# Antibody edits against an ArsR family transcriptional regulator

The target is an ArsR family transcriptional regulator from the unclassified Parcubacteria group.

Target sequence: MNRTTIDVKKVRRYLSAIAQPVRLDILLMLKGGELCVCDIYSALNISQNLTSHHLSVLTELGLLTSRKVGVKMLYSRDEKVLRACQTALSTLMTKDNSAVHMTTKKKCSISC

Starting antibody Fv, numbered sequentially along each chain: VH: EVQLQESGPSLVKPSQTLSLTCSVTGDSISSRAWSWIRKFPGNKLEYMGYINDSGSTYYHPSLKSRISITRDTSKNQYYLQLNSVTTEDTATYYCASSQGSVWGAGTTVTVSS VL: DIVLTQSPATLSVTPGDSVSLSCRASQSVKAVLHWYQQKSHESPRLLIKYGQFLESGIPSRFSGSGSGTDFTLSINSVETEDFGMYFCQQTSSRPFTFGGGTKLEIK

Here is the predicted structure of the unmutated complex.
């Protein structure tokens, strides 16, 4: 499996989702473990519909997981996916100095 | 720049209604949630409640029978009403943005005969 | 209600000292704890959100740590403008509650 292969569209979607202030707050509050949607909604002080929208965006990308316990919906971070996102971003932002392939970038012949 | 300023009476008689206004500049009042917090003599802080971006409210259970938080989007203001006040409601009252990033200067209200 | 107990109640220090302020919750607030500063005759100022994340414009000498029930606010090399009251707040569960505060004062 090629570790240097990056799905650029996926990284773009992760960054877009995380950059939104409400969704960033959701990720920060969940660092301490799972919360029910009621507690997330209360901590954000916004409407339940808007909270559910942001949770849906994060869940569709796999950044959050959910489970139902009775009438409550509990959300938590998917730490494996977050670690994969971190790795992909780090790879994208790191200059590549690979010399594994013979470079075809030899300058055009200087003749003259 | 978001700025908040409380206004209202500094003295209210027992059994009357305390009414405070928070004027918001630099942001639309319907873009986020807004809170009322009070600080009693002796430095005890109490979170009284909020009004969110959809106009829905939350109130501290001990105040729920007496408190009302409302807003007027055309004036970019939100309001606190606290009915049937007693001397125990003497405090400095603050308006604040929902996550506590911006606070008003506070207004001290004394409840006394 | 979740009770937040702050200790010490008063901390007397000389500018340049490094200090730690404690906030202990009666039950887990997970990561949903915030720190405020309130100087004399001023409104509260948010310093740290969610236990460890500095609010914009807050000096890097402030830091936070902890999760669950035990949280610490640290000030590395106290400056003269840092004296005042410090409060923790939880918004993990309604009703939202504040600690009783720690007064940071000049020795």
């Amino acid at each position: 499996m090629n570790r240097t292969t990056i799905d650029v569209k996926k990284v773009r979607r992760y960054l877009s989702a995380i950059a939104q202030p409400v969704r960033l707050d959701i990720l920060l509050m969940l660092k301490g473990g799972e919360l029910c949607v009621c507690d997330i909604y209360s901590a954000l002080n916004i409407s339940q519909n808007l909270t559910s929208h942001h949770l849906s965006v994060l869940t569709e990308l796999g950044l959050l997981t959910s489970r139902k316990v009775g009438v409550k919906m509990l959300y938590s971070r998917d730490e494996k996916v977050l670690r994969a996102c971190q790795t992909a971003l780090s790879t994208l932002m790191t200059k590549d100095n690979s010399a594994v392939h013979m470079t075809t970038k030899k300058k055009c012949s200087i003749s003259c | 720049e978001v700025q908040l300023q409380e206004s209202g009476p500094s003295l209210v008689k027992p059994s009357q209604t305390l009414s405070l206004t928070c004027s918001v500049t630099g942001d639309s009042i319907s873009s986020r949630a807004w809170s009322w917090i009070r600080k009693f003599p002796g430095n005890k802080l109490e979170y009284m409640g909020y009004i969110n971006d959809s106009g829905s409210t939350y109130y501290h259970p001990s105040l729920k029978s007496r408190i009302s938080i409302t807003r007027d989007t055309s004036k970019n203001q939100y309001y606190l009403q606290l009915n049937s006040v007693t001397t125990e409601d003497t405090a400095t009252y603050y308006c604040a943005s929902s996550q506590g990033s911006v606070w008003g200067a506070g207004t001290t209200v004394t409840v006394s005969s | 209600d979740i009770v937040l107990t702050q200790s010490p109640a008063t901390l007397s220090v000389t500018p340049g000292d490094s200090v730690s302020l404690s906030c202990r919750a009666s039950q887990s607030v997970k990561a949903v704890l915030h720190w405020y500063q309130q100087k004399s005759h001023e409104s509260p100022r948010l310093l740290i959100k969610y236990g460890q994340f500095l609010e914009s414009g807050i000096p890097s000498r402030f830091s936070g740590s902890g999760s669950g029930t035990d949280f610490t606010l640290s000030i590395n090399s106290v400056e003269t403008e840092d004296f005042g009251m410090y409060f923790c707040q939880q918004t993990s569960s309604r009703p939202f509650t504040f600690g009783g505060g720690t007064k940071l004062e000049i020795k």

The structures and effects described here are computed from a structural model, so they are plausible but unverified by experiment.

## Heavy position 53 and the target's Ser47 loop

The first variant, heavy D53E with heavy Q99S, ranks about the same as the starting design. Heavy Asp53 lies against target Ile46 and hydrogen bonds to the backbone of target Ser47. The longer glutamate keeps both contacts and also reaches the Ser47 side chain and target Leu50. In CDR-H3, serine gives up the hydrogen bond from heavy Gln99 to target Asp25. Gain and loss may cancel, and neither edit is kept.

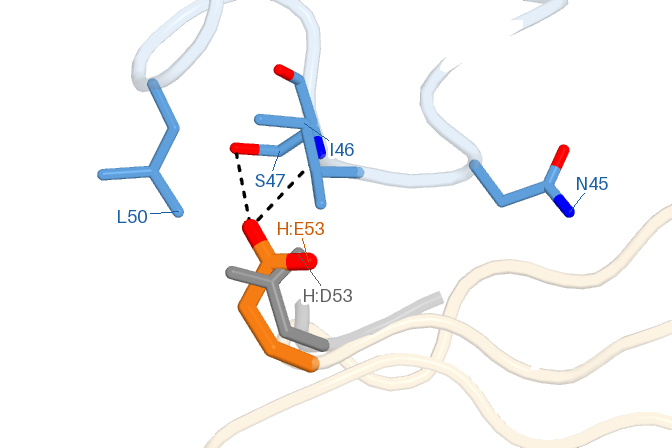
Heavy D53E near target Ile46, Ser47 and Leu50, with the old side chain gray, the new one orange and target residues blue. These views use one predicted model apiece and draw its polar contacts as dashes; the description keeps to bonds found in a majority of the models.

Heavy D53I with light T91Y ranks far worse. The model cannot place this antibody reliably, so there are no new contacts to read. Isoleucine cannot make the aspartate's hydrogen bond, and tyrosine may be too bulky where light Thr91 only grazes target Ala43. Either could be responsible.

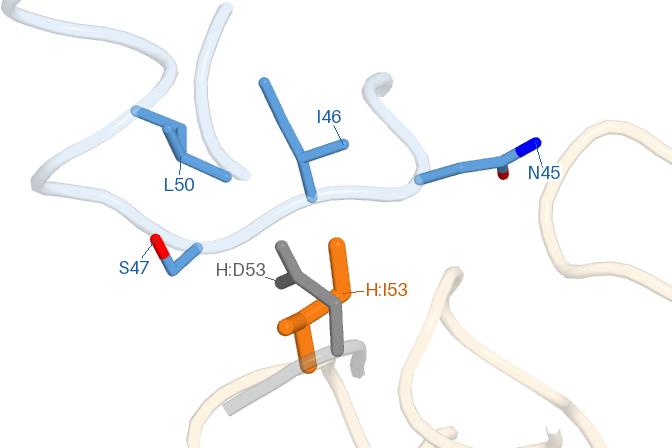
Heavy D53I with target Asn45, Ile46, Ser47 and Leu50.

## The light chain and the target's Met29 helix

Light A31R with light Y50P also ranks far lower than the start, again without a dependable docked structure. Light Tyr50 in CDR-L2 normally covers target Asp25, Leu28 and Met29, a surface that proline is too small to span. Arginine, meanwhile, brings a long, positive side chain close to target Lys31, where light Ala31 makes only faint contact.

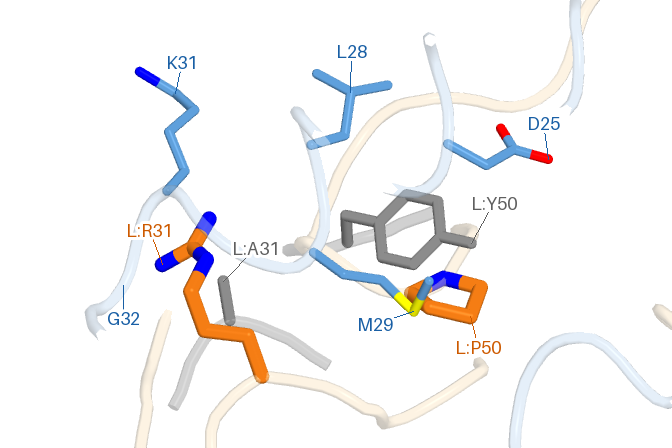
Light A31R and Y50P with target Asp25, Leu28, Met29, Lys31 and Gly32.

Light V32L with light R94Q is predicted to strengthen binding. Light Val32 in CDR-L1 touches target Met29, while leucine extends to target Leu35 too, plausibly burying more hydrophobic surface. In CDR-L3, glutamine makes less contact with target Ser42 than arginine does but still hydrogen bonds to it. Heavy Tyr47 also gains a hydrogen bond to target Asn45. The credit cannot be divided, and both edits go into the best design so far.

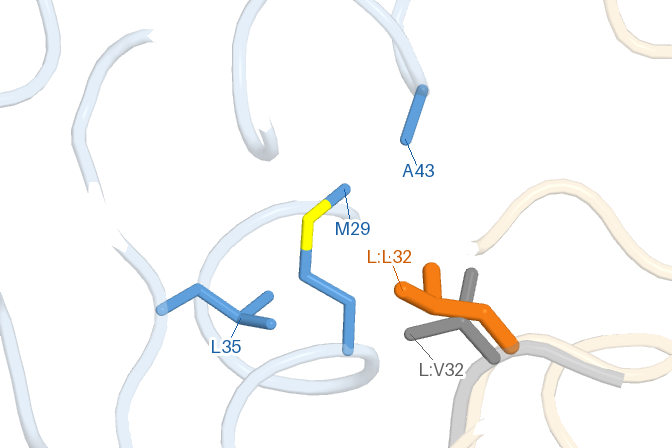
Light V32L with target Met29, Leu35 and Ala43.

## CDR-H2 and light positions 32 and 50

Heavy S54E with heavy S56G leaves the ranking essentially unchanged. Glutamate rests against target Ser47, which heavy Ser54 only brushes, and heavy position 56 stays clear of the target either way. The extra contact brings no evident benefit here, so the pair is dropped.

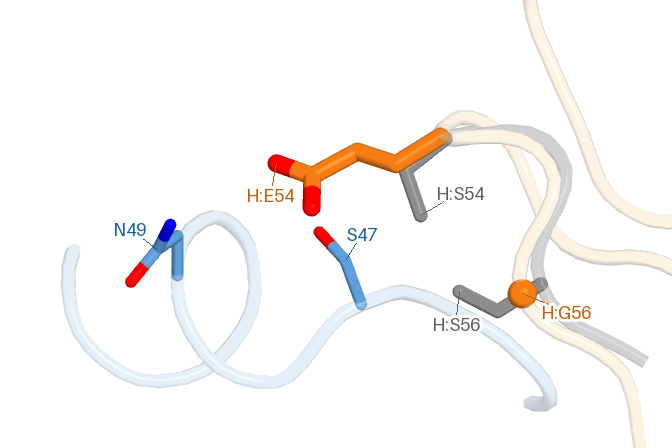
Heavy S54E and S56G near target Ser47 and Asn49.

With light Y50I and light S92T, predicted binding weakens sharply. Isoleucine still meets target Leu28 and Met29 but loses the tyrosine's contact with Asp25. Light position 92 stays marginal, skimming target Ser42 instead of Asp39. Other contacts disappear too, including light Leu32 with target Leu35 and heavy Ser98 with target Asn45. The broad tyrosine ring may help seat the whole antibody.

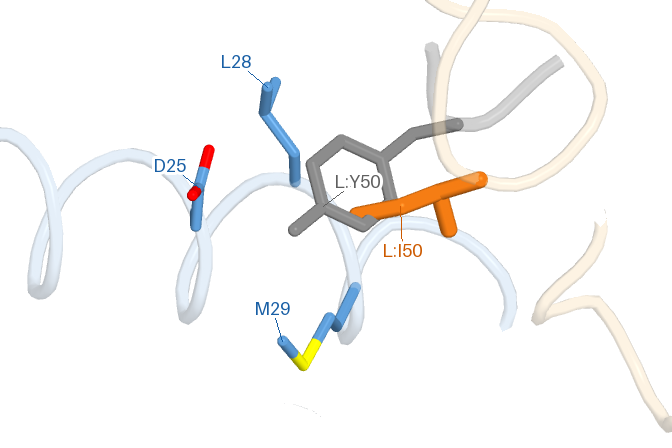
Light Y50I with target Asp25, Leu28 and Met29.

Heavy N52L with light L32M ranks much worse than the best design so far. Methionine preserves the contacts with target Met29 and Leu35, but heavy position 52 moves from target Ile46 to Gln48, and the antibody shifts. Despite some new contacts, heavy Tyr47, Tyr50 and Ser98 all lose their hold on target Asn45. That points toward the loss of the small, polar heavy Asn52, though it does not clear the methionine.

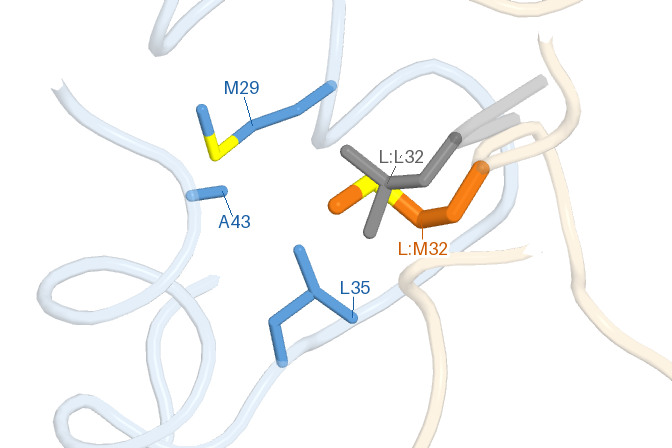
Light L32M with target Met29, Leu35 and Ala43.

A large drop in rank follows heavy Y50F with light L32G. Phenylalanine still lies against target Asn45, as heavy Tyr50 does. Glycine has no side chain to reach target Met29 or Leu35, and light Gln94 loses its hydrogen bond to target Ser42. The vacated hydrophobic space is the likelier cause, although the missing hydroxyl could contribute.

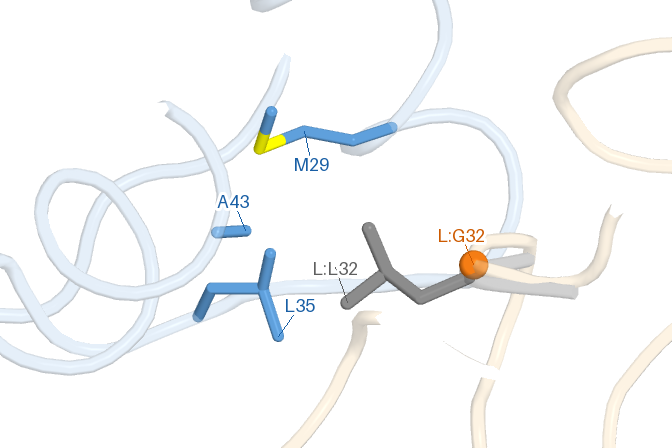
Light L32G with target Met29, Leu35 and Ala43.

## The target's Ser42 to Leu50 stretch

Heavy S54E with light F96H ranks higher and becomes the best design so far. Light Phe96 in CDR-L3 only skims target Ser42, Ala43 and Asn45. Histidine retains a flat ring, which sits against Ala43, and adds a hydrogen bond to the Ser42 backbone. Light Gln94 switches from the Ser42 side chain to its backbone and also bonds to Asn45, while light Lys30 and Leu32 lose contact with target Gly32 and Leu35, respectively.

Heavy Glu54 touches target Ser47 and this time hydrogen bonds to target Asn49. Since S54E made no difference alongside S56G, the histidine is the more likely source of the gain, but neither edit is tested alone.

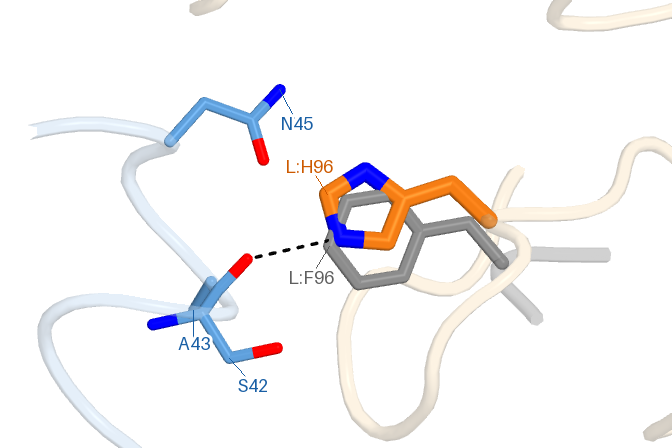
Light F96H with target Ser42, Ala43 and Asn45.

Heavy N52R with heavy Q99N ranks lower. Arginine keeps the contact with target Ile46, adds one with Asn45 and hydrogen bonds to Tyr41. Heavy Gln99 by now bonds to the backbone of target Leu44, and the shorter asparagine loses steady contact altogether. That loss, or the cost of accommodating arginine, may outweigh the additions.

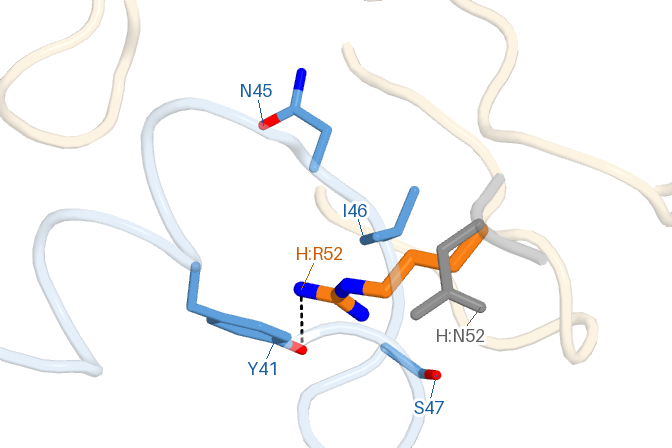
Heavy N52R with target Tyr41, Asn45, Ile46 and Ser47.

The double tyrosine variant, heavy D53Y with heavy E54Y, is predicted to weaken binding greatly. Heavy Asp53 now hydrogen bonds to both the backbone and side chain of target Ser47, and heavy Glu54 to target Asn49. The rings lose these bonds and meet only target Leu50, one of them faintly. This polar patch seems to suit carboxylates better than aromatic bulk.

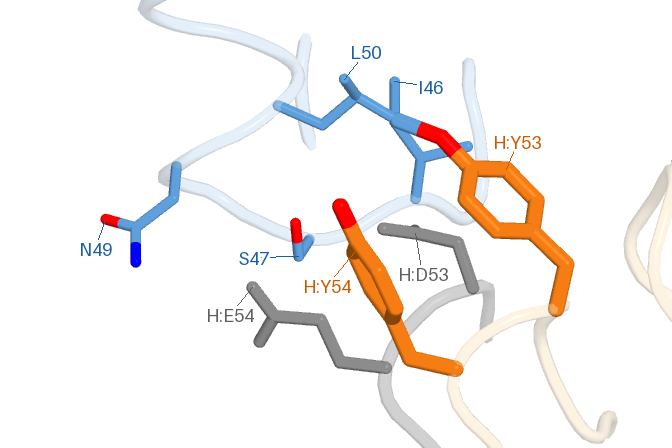
Heavy D53Y and E54Y with target Ile46, Ser47, Asn49 and Leu50.

Heavy D53S with light Y50D ranks far below the best design so far. Serine no longer reaches target Ser47 or Leu50, and heavy Asn52 and Glu54 also lose contacts with that loop. Aspartate at light position 50 retains only target Met29 and puts a negative charge near target Asp25. Both sides of the interface suffer, and new CDR-L1 contacts do not compensate.

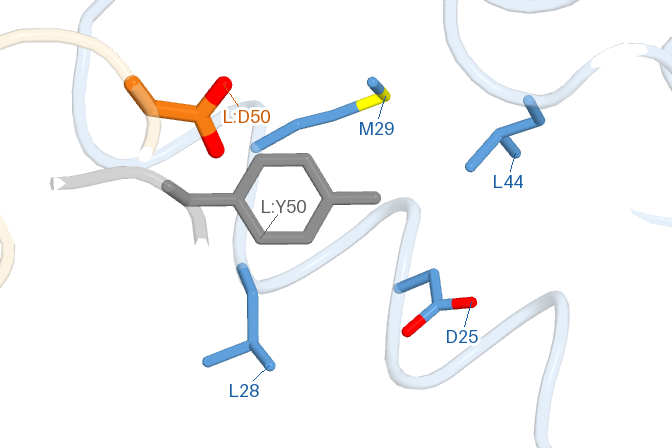
Light Y50D with target Asp25, Leu28, Met29 and Leu44.

## CDR-L1 and the surface around target Met29

For heavy N52L with light L32R, the ranking falls steeply, and the model finds no trustworthy arrangement of the complex. Light Leu32 currently sits against target Met29 and Ala43, a nonpolar setting in which a charge would probably be costly. However, N52L also appeared in an earlier large loss, so arginine cannot take all the blame.

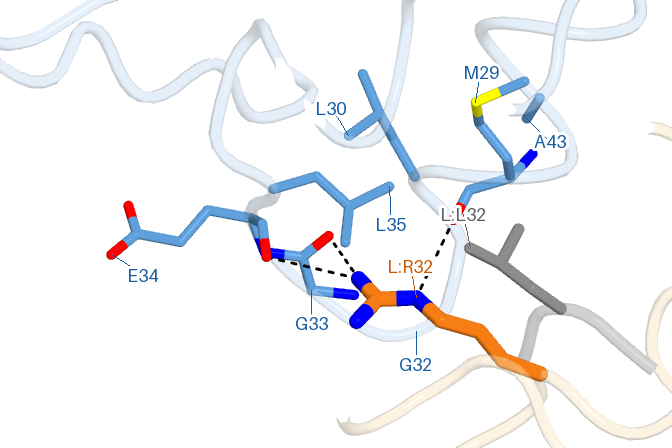
Light L32R with target Met29, Leu35, Ala43 and nearby residues.

Light L32N with light Y50L ranks much lower. Asparagine is close to leucine in size but polar, and it only grazes target Met29 and Ala43. Leucine at light position 50, like isoleucine before it, keeps target Leu28 and Met29 but misses Asp25. Hydrophobicity alone appears insufficient to replace the tyrosine.

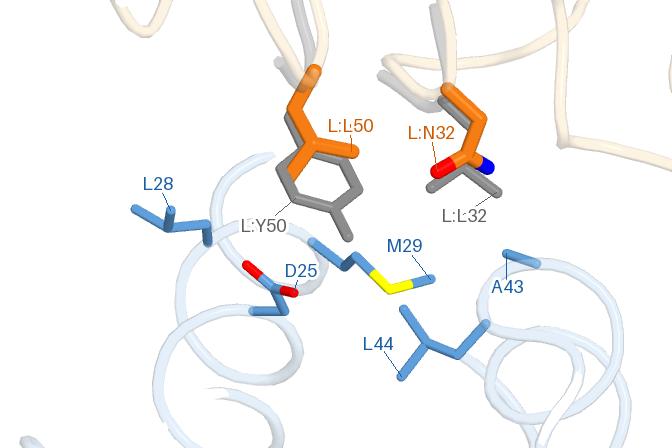
Light Y50L and L32N with target Asp25, Leu28, Met29 and Ala43.

Heavy E54I with light L32I ranks worse. Heavy Ile54 still touches target Ser47 but cannot hydrogen bond to Asn49. Light Ile32, branched closer to the backbone than leucine, makes only slight contact with target Met29, Leu35 and Ala43. Light Thr91 and His96 also lose Ala43, suggesting that side-chain shape matters here.

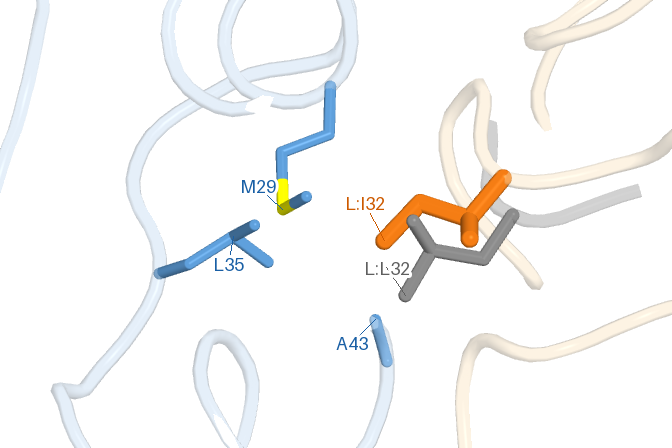
Light L32I with target Met29, Leu35 and Ala43.

Heavy Y58G with light A31V ranks better, and both edits are kept. Light Ala31 just brushes target Gly32, whereas valine fits against both Gly32 and Met29, plausibly filling a small gap. Heavy Asp53 also sits closer against target Ser47. Heavy position 58 has no stable target contact before or after, so the contacts cannot explain any part the glycine plays.

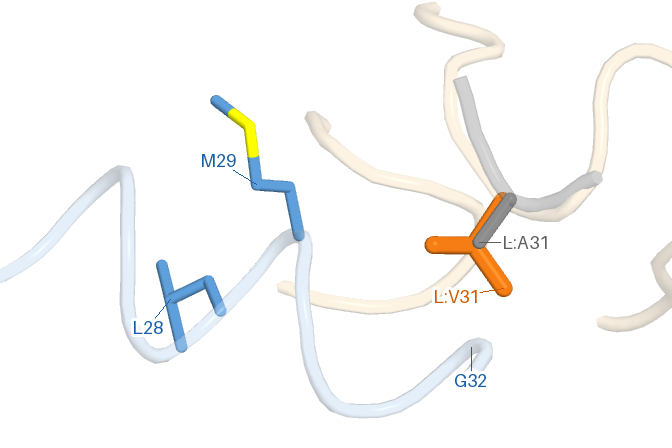
Light A31V with target Leu28, Met29 and Gly32.

## The complete interface

That variant is the best overall, ranking far higher than the start with a confidently modelled interface. It carries heavy S54E and Y58G, and light A31V, V32L, R94Q and F96H.

Final sequence: VH: EVQLQESGPSLVKPSQTLSLTCSVTGDSISSRAWSWIRKFPGNKLEYMGYINDEGSTGYHPSLKSRISITRDTSKNQYYLQLNSVTTEDTATYYCASSQGSVWGAGTTVTVSS VL: DIVLTQSPATLSVTPGDSVSLSCRASQSVKVLLHWYQQKSHESPRLLIKYGQFLESGIPSRFSGSGSGTDFTLSINSVETEDFGMYFCQQTSSQPHTFGGGTKLEIK

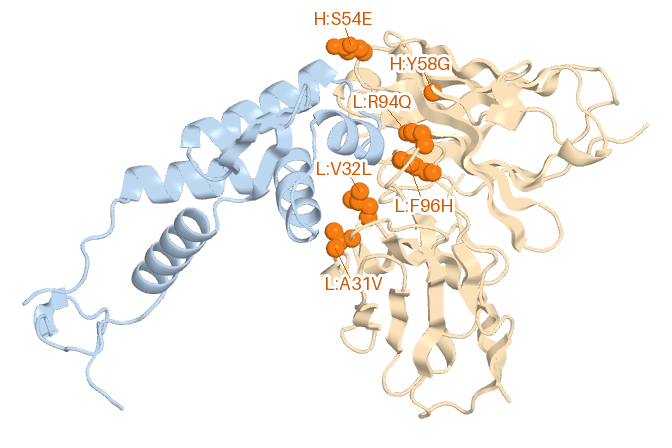
The whole final complex, with the target pale blue, the binder pale orange and the changed side chains as orange spheres.

Because the edits come in pairs, preferences at single positions remain inferences. Around target Met29, the predictions favor close-fitting nonpolar side chains: valine at light 31, leucine at light 32 and a broad tyrosine ring at light 50. The unedited light Lys49 forms a salt bridge with target Asp25, and light Phe53 covers target Leu28 and Lys31.

From target Ser42 to Leu50, they favor hydrogen bonding groups with the right reach. Light Gln94 and His96 engage the Ser42 backbone, heavy Gln99 the Leu44 backbone, and heavy Ala33, Tyr47, Tyr50 and Ser98 surround Asn45. Heavy 52 does best as asparagine beside Ile46, heavy 53 as aspartate or possibly glutamate against Ser47, and heavy 54 as glutamate reaching Asn49.

The predictions argue against replacing light Tyr50 with a smaller residue, putting glycine or a polar or charged side chain at light 32, or trading the polar residues at heavy 52 to 54 for hydrophobic or bulky ones.